The starting design was a 64-residue minibinder with three helices, set against a Mov34/MPN/PAD-1 family protein from Clostridium. All structures and binding effects described here were computed, and only experiments could confirm them.

Target sequence: MSITIDLENKKIKIEDSVINLMNSYKQVHEEDCEAGGILIGRENIDTGNVIIEYATEPCKKDKRERNYFHRKDKKHIEVYNNLYKKHNSIYAYIGEWHTHPEDYPTYSYIDINNWRRITRINSDKKKIYYHVIVGNKDLRIWEYNVKQIKRVY

Starting binder: MKLKITKKEKEKMLESLFSLIEILLDKAEENGDEEFFKNPKNNSIFKRISTMIEALEDMEEVEE

Predicted complex (target, then binder):
């Protein structure tokens, strides 16, 4: 099932294919490592509406541990670039996702520091990124920009 | 029993807590991020702030 989030002046939708992909990486066994990737979709600049239609998967060069995921493989960006080029530049980088081994996930200092770094690279300081953490019983979503973090799901 | 808060109060409190997060991250940056948070005291401060944010986000919004 897709997720639709009604915010004050905008809507955020995550397609069911993306949710299913992310949930397929749940760390249900003790030996399972964290997984993650980037989120790709369409953003209406005028309304702020977002549709998340793709997520990349862990790649060979990524660093994966029980409690840690670091996206290192260039394939993630190659997937984004191919979608951008193929679809007449309508797709944007929306944010990142990863799993946590706990049932009800929350961000660590590592997570929020990484989100802060991503925001600082972008010259548009009003740009909002969406970050998903998938736990074993819950999936949570945050908005992050230069000035705030806000849980939206 | 669920605590209640107006939207404006919730936004003001969240803004304050986020500013504390930003101060903590600035200090971590000054001291090498990884080394700073290896100190359990600093990690505990982060966790306490994030717990307060979660509690506040879970509060029911009431109309003014």
């Amino acid at each position: 099932m897709s997720i639709t989030i009604d915010l004050e002046n905008k809507k955020i939708k995550i397609e069911d294919s993306v949710i299913n992909l992310m949930n397929s990486y749940k760390q249900v066994h003790e030996e399972d490592c964290e997984a993650g990737g980037i989120l790709i979709g369409r953003e209406n600049i005028d309304t702020g509406n977002v549709i998340i239609e793709y997520a990349t998967e862990p790649c060979k060069k990524d660093k994966r541990e029980r409690n840690y995921f670091h996206r290192k493989d260039k394939k993630h960006i190659e997937v984004y670039n191919n979608l951008y080029k193929k679809h007449n530049s309508i797709y944007a980088y929306i944010g990142e996702w990863h799993t946590h081994p706990e049932d009800y996930p929350t961000y660590s200092y590592i997570d929020i520091n990484n989100w802060r770094r991503i925001t600082r690279i972008n010259s548009d300081k009003k740009k909002i990124y969406y970050h998903v953490i998938v736990g074993n019983k819950d999936l949570r979503i945050w908005e992050y920009n230069v000035k705030q973090i806000k849980r939206v799901y | 029993m669920k605590l209640k808060i107006t939207k404006k109060e919730k936004e003001k409190m969240l803004e304050s807590l986020f500013s504390l997060i930003e101060i903590l991250l600035d200090k971590a940056e000054e001291n090498g991020d990884e080394e700073f948070f290896k100190n359990p005291k600093n990690n505990s401060i982060f966790k306490r702030i994030s717990t307060m944010i979660e509690a506040l986000e879970d509060m029911e919004e009431v109309e003014e």

On the binder's first helix, Phe18 lay against target Gln148 and Ile149, while Ile21 and Leu25 met target Ile112. Binder Glu22, Asp26 and Glu29 formed salt bridges with target Arg116, the latter two also reaching Arg120. From the binder's second and third helices, Phe37 and Phe46 rested on target Tyr109. Each design was made by editing the template, meaning the best binder so far.

## Design 1

Glu22Val, Leu25Asp and Glu57Tyr were predicted to destabilize the complex greatly. No reliable pose emerged. Valine could not keep Glu22's salt bridge to target Arg116, and aspartate put a charge where Leu25 had covered target Ile112. Either could have been costly, as could replacing Glu57, which had hydrogen-bonded to the backbone of target Arg151.

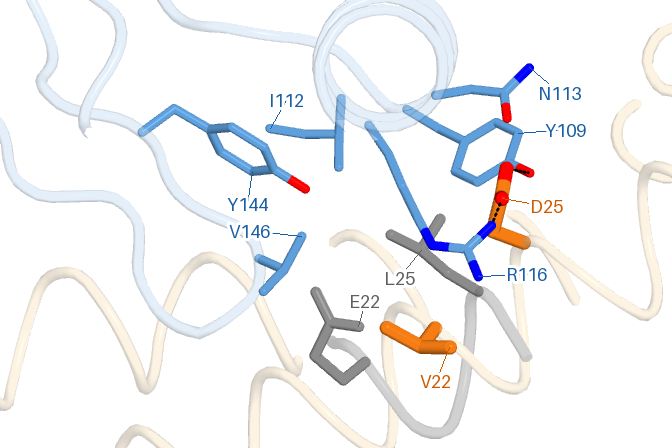
Leu25Asp and Glu22Val, with old side chains in gray, new ones in orange, and target residues including Ile112, Arg116 and Tyr144 in blue. Only one of the repeated predictions is pictured each time, with dashes for its possible hydrogen bonds; the text follows the consensus of the predictions, so the two can differ.

## Design 2

Glu29Lys, Ile53Val and Asp58Glu left predicted binding about the same and were not kept. The binder sat differently: Glu29 had paired with target Arg116 and Arg120, whereas Lys29 hydrogen-bonded to target Tyr68 and His70. The tie therefore said little about whether the original pose could tolerate lysine.

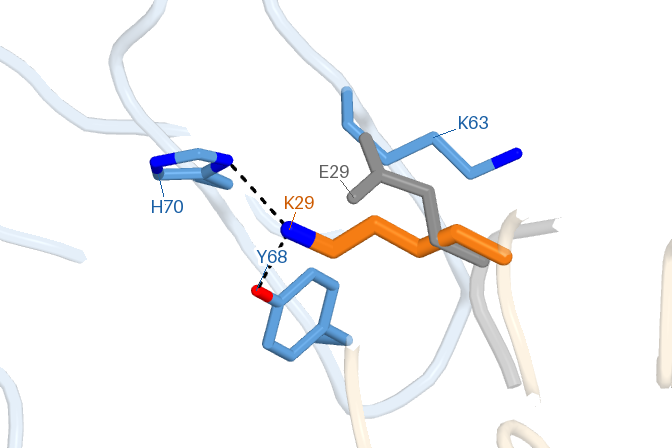
Glu29Lys near target Lys63, Tyr68 and His70, with the old binder laid onto the new pose.

## Design 3

With Phe18Val, the binder was about as likely to bind, by the model. Valine still lay against target Gln148 and Ile149 and also touched Lys147, suggesting that a smaller hydrophobic side chain could serve here. The template kept phenylalanine.

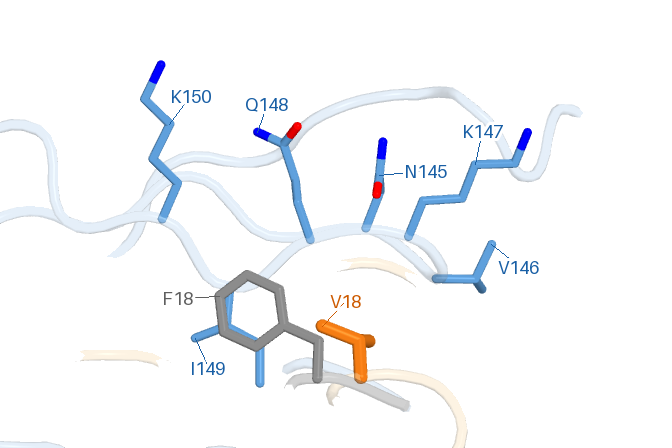
Phe18Val beside target Lys147, Gln148 and Ile149.

## Design 4

Together, Phe18Asp, Phe37Ile and Glu54Ala were predicted to impair binding. The binder could not be placed with confidence. Aspartate probably suited the surface at target Ile149 poorly, but the design also gave up an aromatic ring on target Tyr109 and the side chain that had hydrogen-bonded to target Thr106.

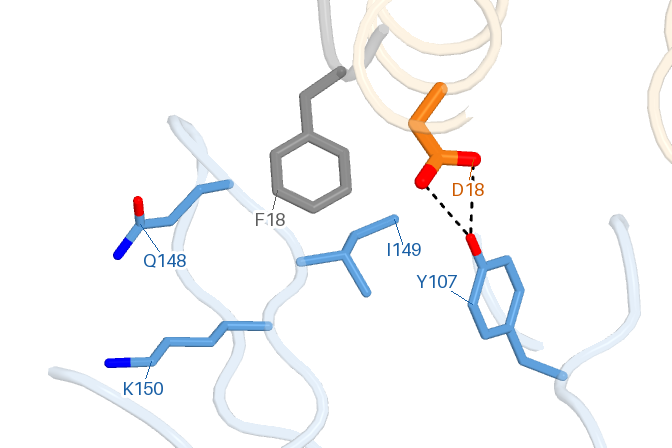
Phe18Asp with target Tyr107, Gln148, Ile149 and Lys150.

## Design 5

Ile21Leu was predicted to improve binding, and this design became the template. The local contacts did not explain why, since isoleucine had rested on target Ile112 and leucine held no consistent contact. A small shift in seating may have helped: binder Phe18 now reached target Val146, binder Ile53 met target Ile149, and binder Glu54 hydrogen-bonded to target Tyr107.

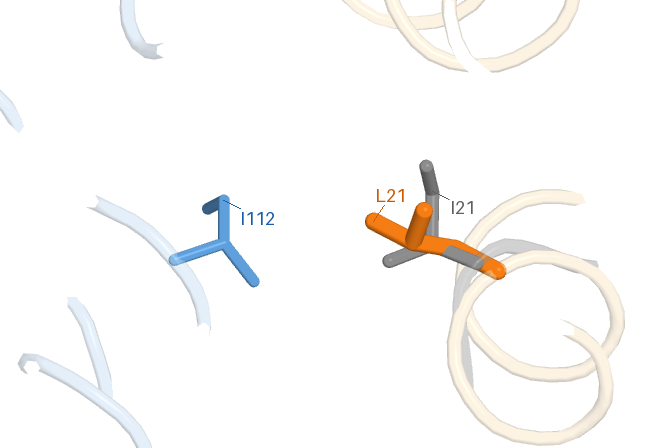
Ile21Leu near target Ile112.

## Design 6

The combination of Ser50Ala, Glu54Asn and Glu57Asp was predicted to stabilize the complex and was carried forward. On the binder's third helix, Ala50 stayed against target Tyr107. Asn54 hydrogen-bonded to target Thr106 in place of Tyr107 and Trp142, and Asp57 lay against target Arg151 instead of Lys150. Shorter side chains may have fitted better, though the contacts singled out no cause.

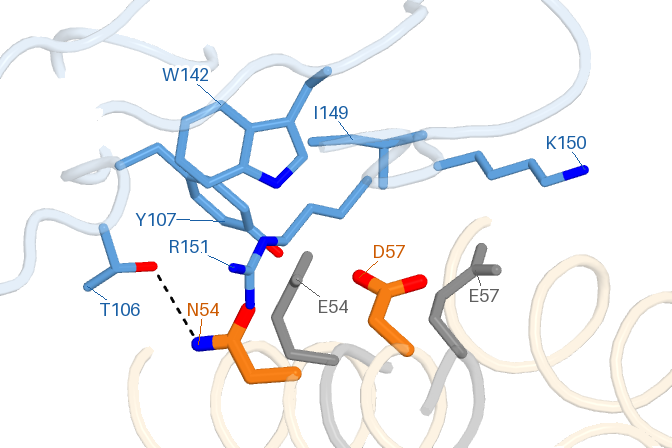
Glu54Asn and Glu57Asp among target Thr106, Tyr107, Trp142, Lys150 and Arg151.

## Design 7

Glu35Pro, Phe36Arg and Phe37Leu made the binder far less likely to bind, by the model. No dependable pose was found. Of these second-helix residues, only Phe37 had held a steady contact, with target Tyr109, so losing its ring was a plausible cause. Disturbance of the helix was another.

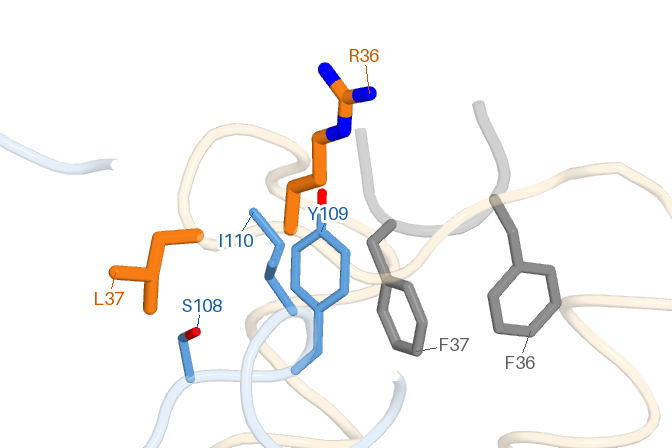
Phe37Leu and Phe36Arg near target Ser108, Tyr109 and Ile110, with the variant laid onto the earlier pose.

## Design 8

A large loss of predicted binding followed Glu22Ile, Leu25Glu and Asp57Tyr. The pose was uncertain. As in design 1, the edits removed an acidic partner of target Arg116 and put a charge where leucine had met target Ile112. Burying a carboxylate against a hydrocarbon surface strips away its water with little in return, which may have contributed.

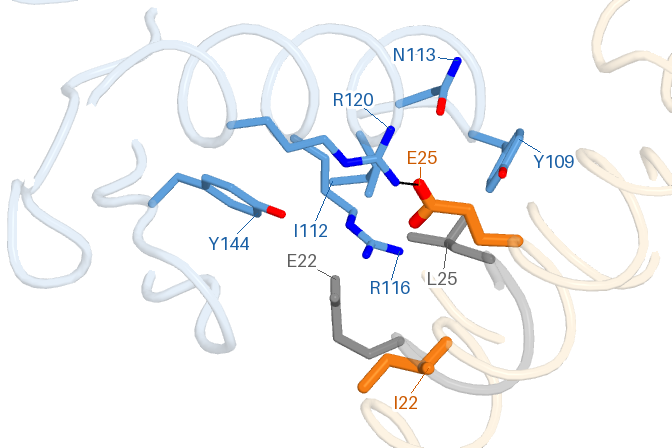
Leu25Glu and Glu22Ile with target Ile112, Arg116 and Tyr144.

## Design 9

Leu25Met, Phe37Ser and Phe46Leu were predicted to impair binding severely. The model gave no convincing placement. Binder Phe37 and Phe46 had both pressed against target Tyr109, and replacing both rings, one with a small polar serine, may have left that tyrosine poorly covered.

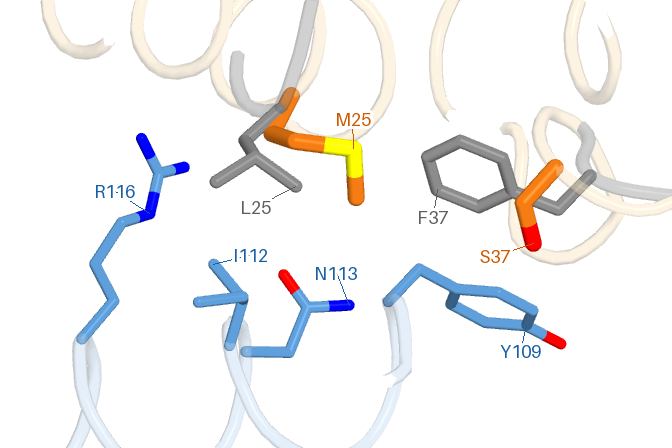
Leu25Met and Phe37Ser near target Tyr109, Ile112 and Arg116, with the variant laid onto the earlier pose.

## Design 10

Alone, Glu35Pro made little difference to predicted binding and was not retained. Neither side chain had a lasting contact with the target. Proline often disrupts helices, but it was tolerated here, so by itself it did not account for design 7.

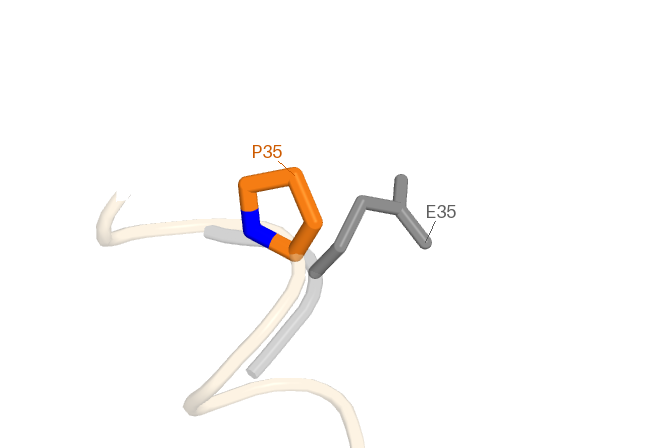
Glu35Pro, with no target residue close enough to be drawn.

## Design 11

By the model, a binder carrying Glu15Asp, Phe18Pro and Leu25Tyr was less likely to bind. Phe18 had spread across target Tyr144 and Val146 through Ile149, whereas Pro18 touched only Gln148 and may also have strained the binder's helix. Tyr25 kept leucine's contacts and added a hydrogen bond to the backbone of target Tyr109, while binder position 15 stayed uninvolved. Proline was thus the likeliest cause.

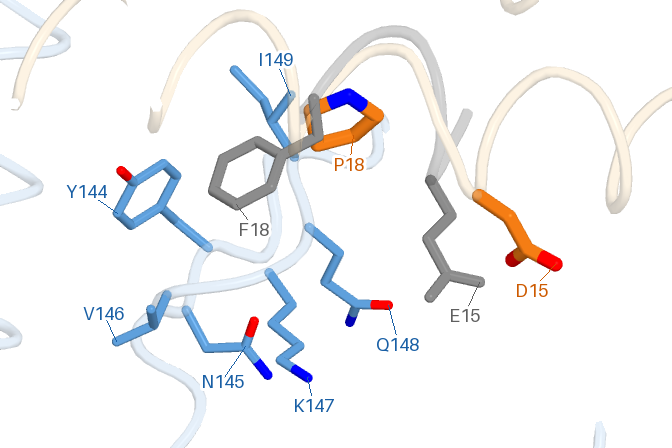
Phe18Pro and Glu15Asp beside the target stretch from Tyr144 to Ile149.

## Design 12

Phe18Leu, Glu22Arg and Glu34Gln were predicted to destabilize the complex sharply. No trustworthy pose remained. Since binder position 18 had tolerated valine and Glu34 had only grazed target Tyr109, suspicion fell on Arg22, which put a positive charge where glutamate had paired with target Arg116.

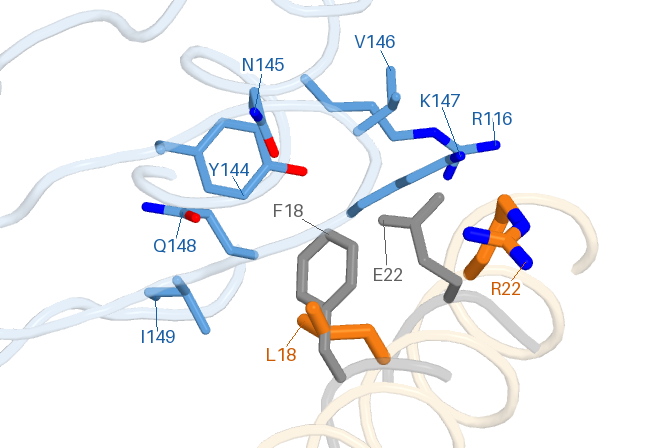
Phe18Leu and Glu22Arg with target Arg116, Tyr144, Gln148 and Ile149.

## Design 13

The single edit Glu22His was predicted to impair binding. Histidine lay against target Arg116 and hydrogen-bonded to target Tyr144, but the salt bridge was gone. With the position tested in isolation, this was the clearest sign that its negative charge mattered.

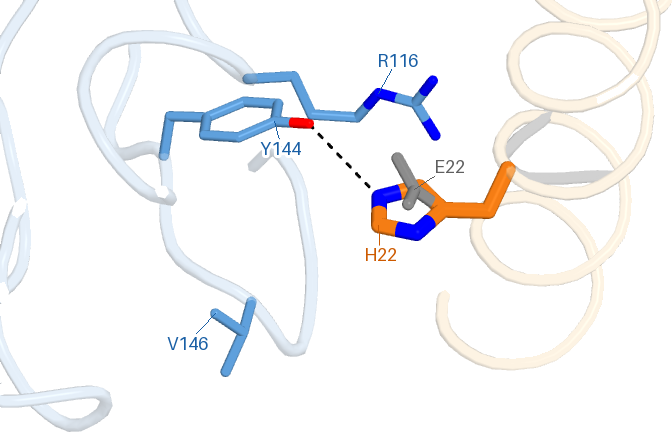
Glu22His beside target Arg116, Tyr144 and Val146.

## Design 14

With Leu25Lys, Asn39Lys and Val62Glu, binding became much less likely, by the model. The binder's placement was unresolved. Its loop residues Asn39 and Val62 had made no regular target contact, which pointed to Lys25, a positive charge introduced near target Ile112 and Arg116.

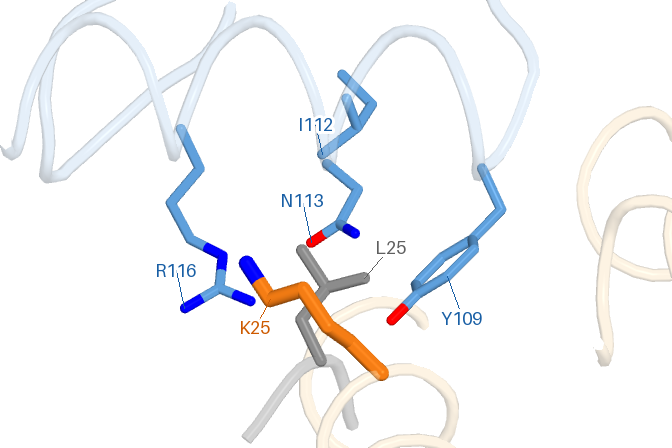
Leu25Lys with target Tyr109, Ile112, Asn113 and Arg116.

## Design 15

Leu21Phe, Glu22Gln and Asp26Gln were predicted to destabilize the complex. Phe21 reached target Tyr107, but both glutamines traded salt bridges with target Arg116 for hydrogen bonds, Gln22 to the backbone of target Val146 and Gln26 to the arginine itself. Neutral amides appeared to be poor substitutes for the acids, although the added ring could also have contributed.

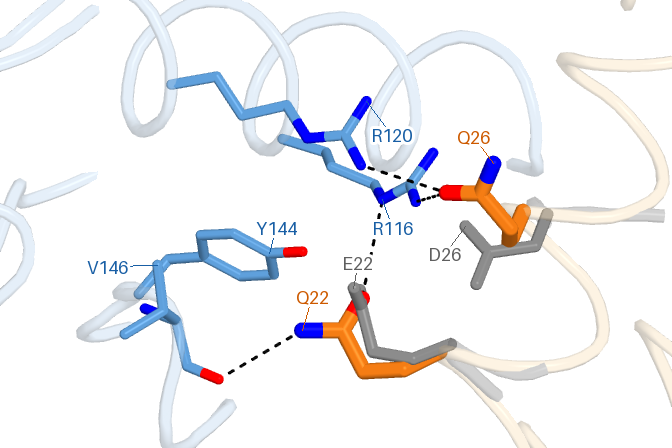
Glu22Gln and Asp26Gln near target Arg116, Arg120, Tyr144 and Val146.

## Design 16

Leu14Met, Leu25Phe and Phe46Leu were predicted to improve binding greatly, and all three entered the template. Met14 reached target Gln148 and Ile149, where leucine had made no steady contact. Phe25 lay across target Tyr109, Asn113 and Arg116, whereas Leu25 had met Ile112 and Arg116. An aromatic face can suit both a tyrosine ring and arginine's flat, charged end.

Leu46 kept only target Tyr109 from phenylalanine's broader footprint. Elsewhere, binder Glu11 and Glu15 gained contacts with target Gln148 and Lys147, respectively, while some third-helix packing was lost. No edit could be credited alone, but the presence of Phe46Leu here made Phe37Ser a stronger suspect in design 9.

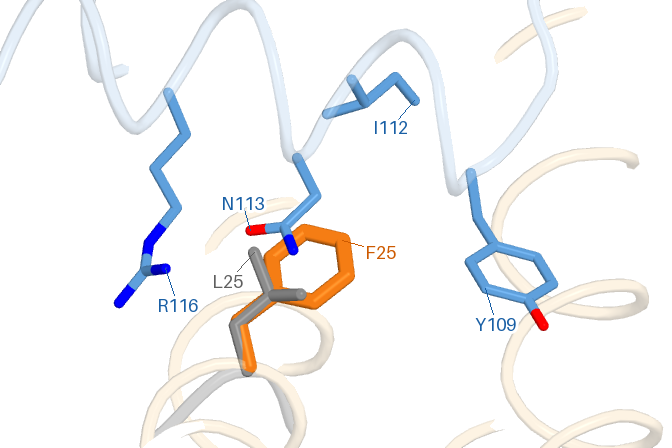
Leu25Phe among target Tyr109, Ile112, Asn113 and Arg116, with the old binder laid onto the new pose.

## Design 17

Predicted stability of the complex was essentially unchanged by Leu46Ala, and the template kept leucine. Alanine still touched target Tyr109, and binder Glu22 gained a salt bridge to target Lys147. Bulk at binder position 46 seemed dispensable in this template.

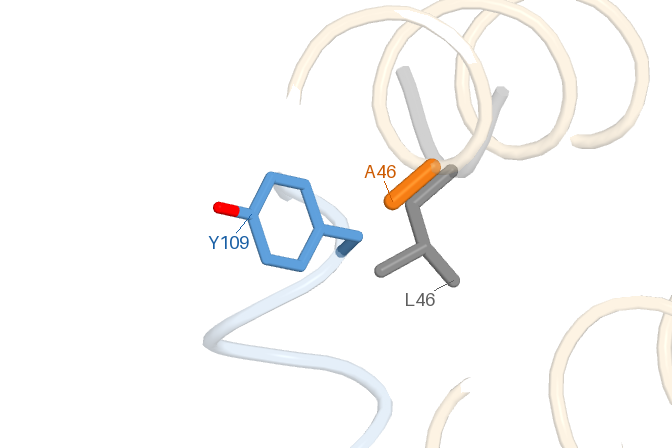
Leu46Ala beside target Tyr109.

## Design 18

Glu35Pro, Phe36Arg and Asn43Asp left the binder about as likely to bind, by the model, and were not adopted. Asp43 preserved asparagine's hydrogen bond to target Tyr109, Pro35 touched target His70, and Arg36 paired with target Glu65. Losses may have offset the gains, since binder Glu29 and Asp33 gave up salt bridges to target Arg116 and Arg117, respectively. Tolerance of Pro35 with Arg36, albeit in a different template, further implicated Phe37Leu in design 7.

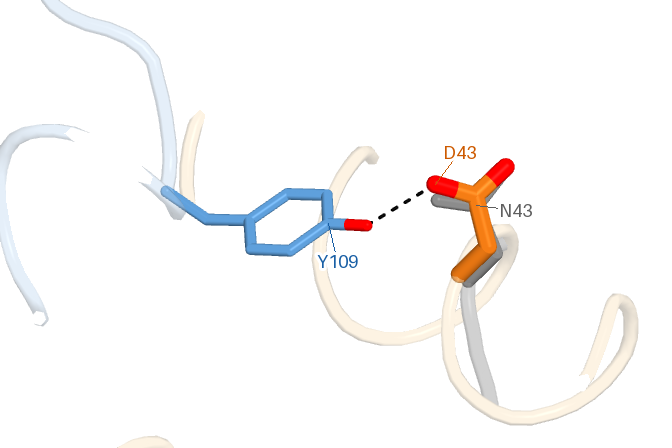
Asn43Asp beside target Tyr109.

## The final template

Design 16 was the best overall and was far more likely to bind than the start, by the model. It carried Leu14Met, Ile21Leu, Leu25Phe, Phe46Leu, Ser50Ala, Glu54Asn and Glu57Asp, and its interface was predicted with confidence.

Final binder: MKLKITKKEKEKMMESLFSLLEILFDKAEENGDEEFFKNPKNNSILKRIATMINALDDMEEVEE

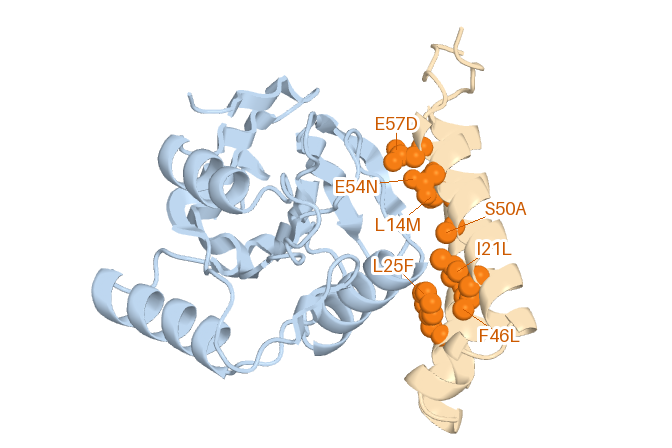
The whole final complex, with the target in pale blue, the binder in pale orange and side chains that differ from the start as orange spheres.

## What the predictions favored

The predictions favored an acidic first-helix face, at binder positions 22, 26 and 29, opposite target Arg116 and Arg120. The evidence was strongest for Glu22, as every design that replaced it fared worse. Beside these acids, binder position 25 suited a large nonpolar side chain, with phenylalanine in the best design. Hydrophobic residues at binder positions 14 and 18 covered target Gln148 and Ile149, and position 18 did not appear to require a ring.

Around target Tyr109, the predictions favored keeping binder Phe37, although it was never edited alone, while position 46 could be as small as alanine. They also preferred leucine to isoleucine at binder position 21 and, as a group, the shorter Ala50, Asn54 and Asp57 on the third helix.

The changes to avoid, judged mostly from combined edits, were removing or reversing the charge at binder position 22, placing either charge at 25, putting aspartate or proline at 18, and giving up the aromatic ring at 37.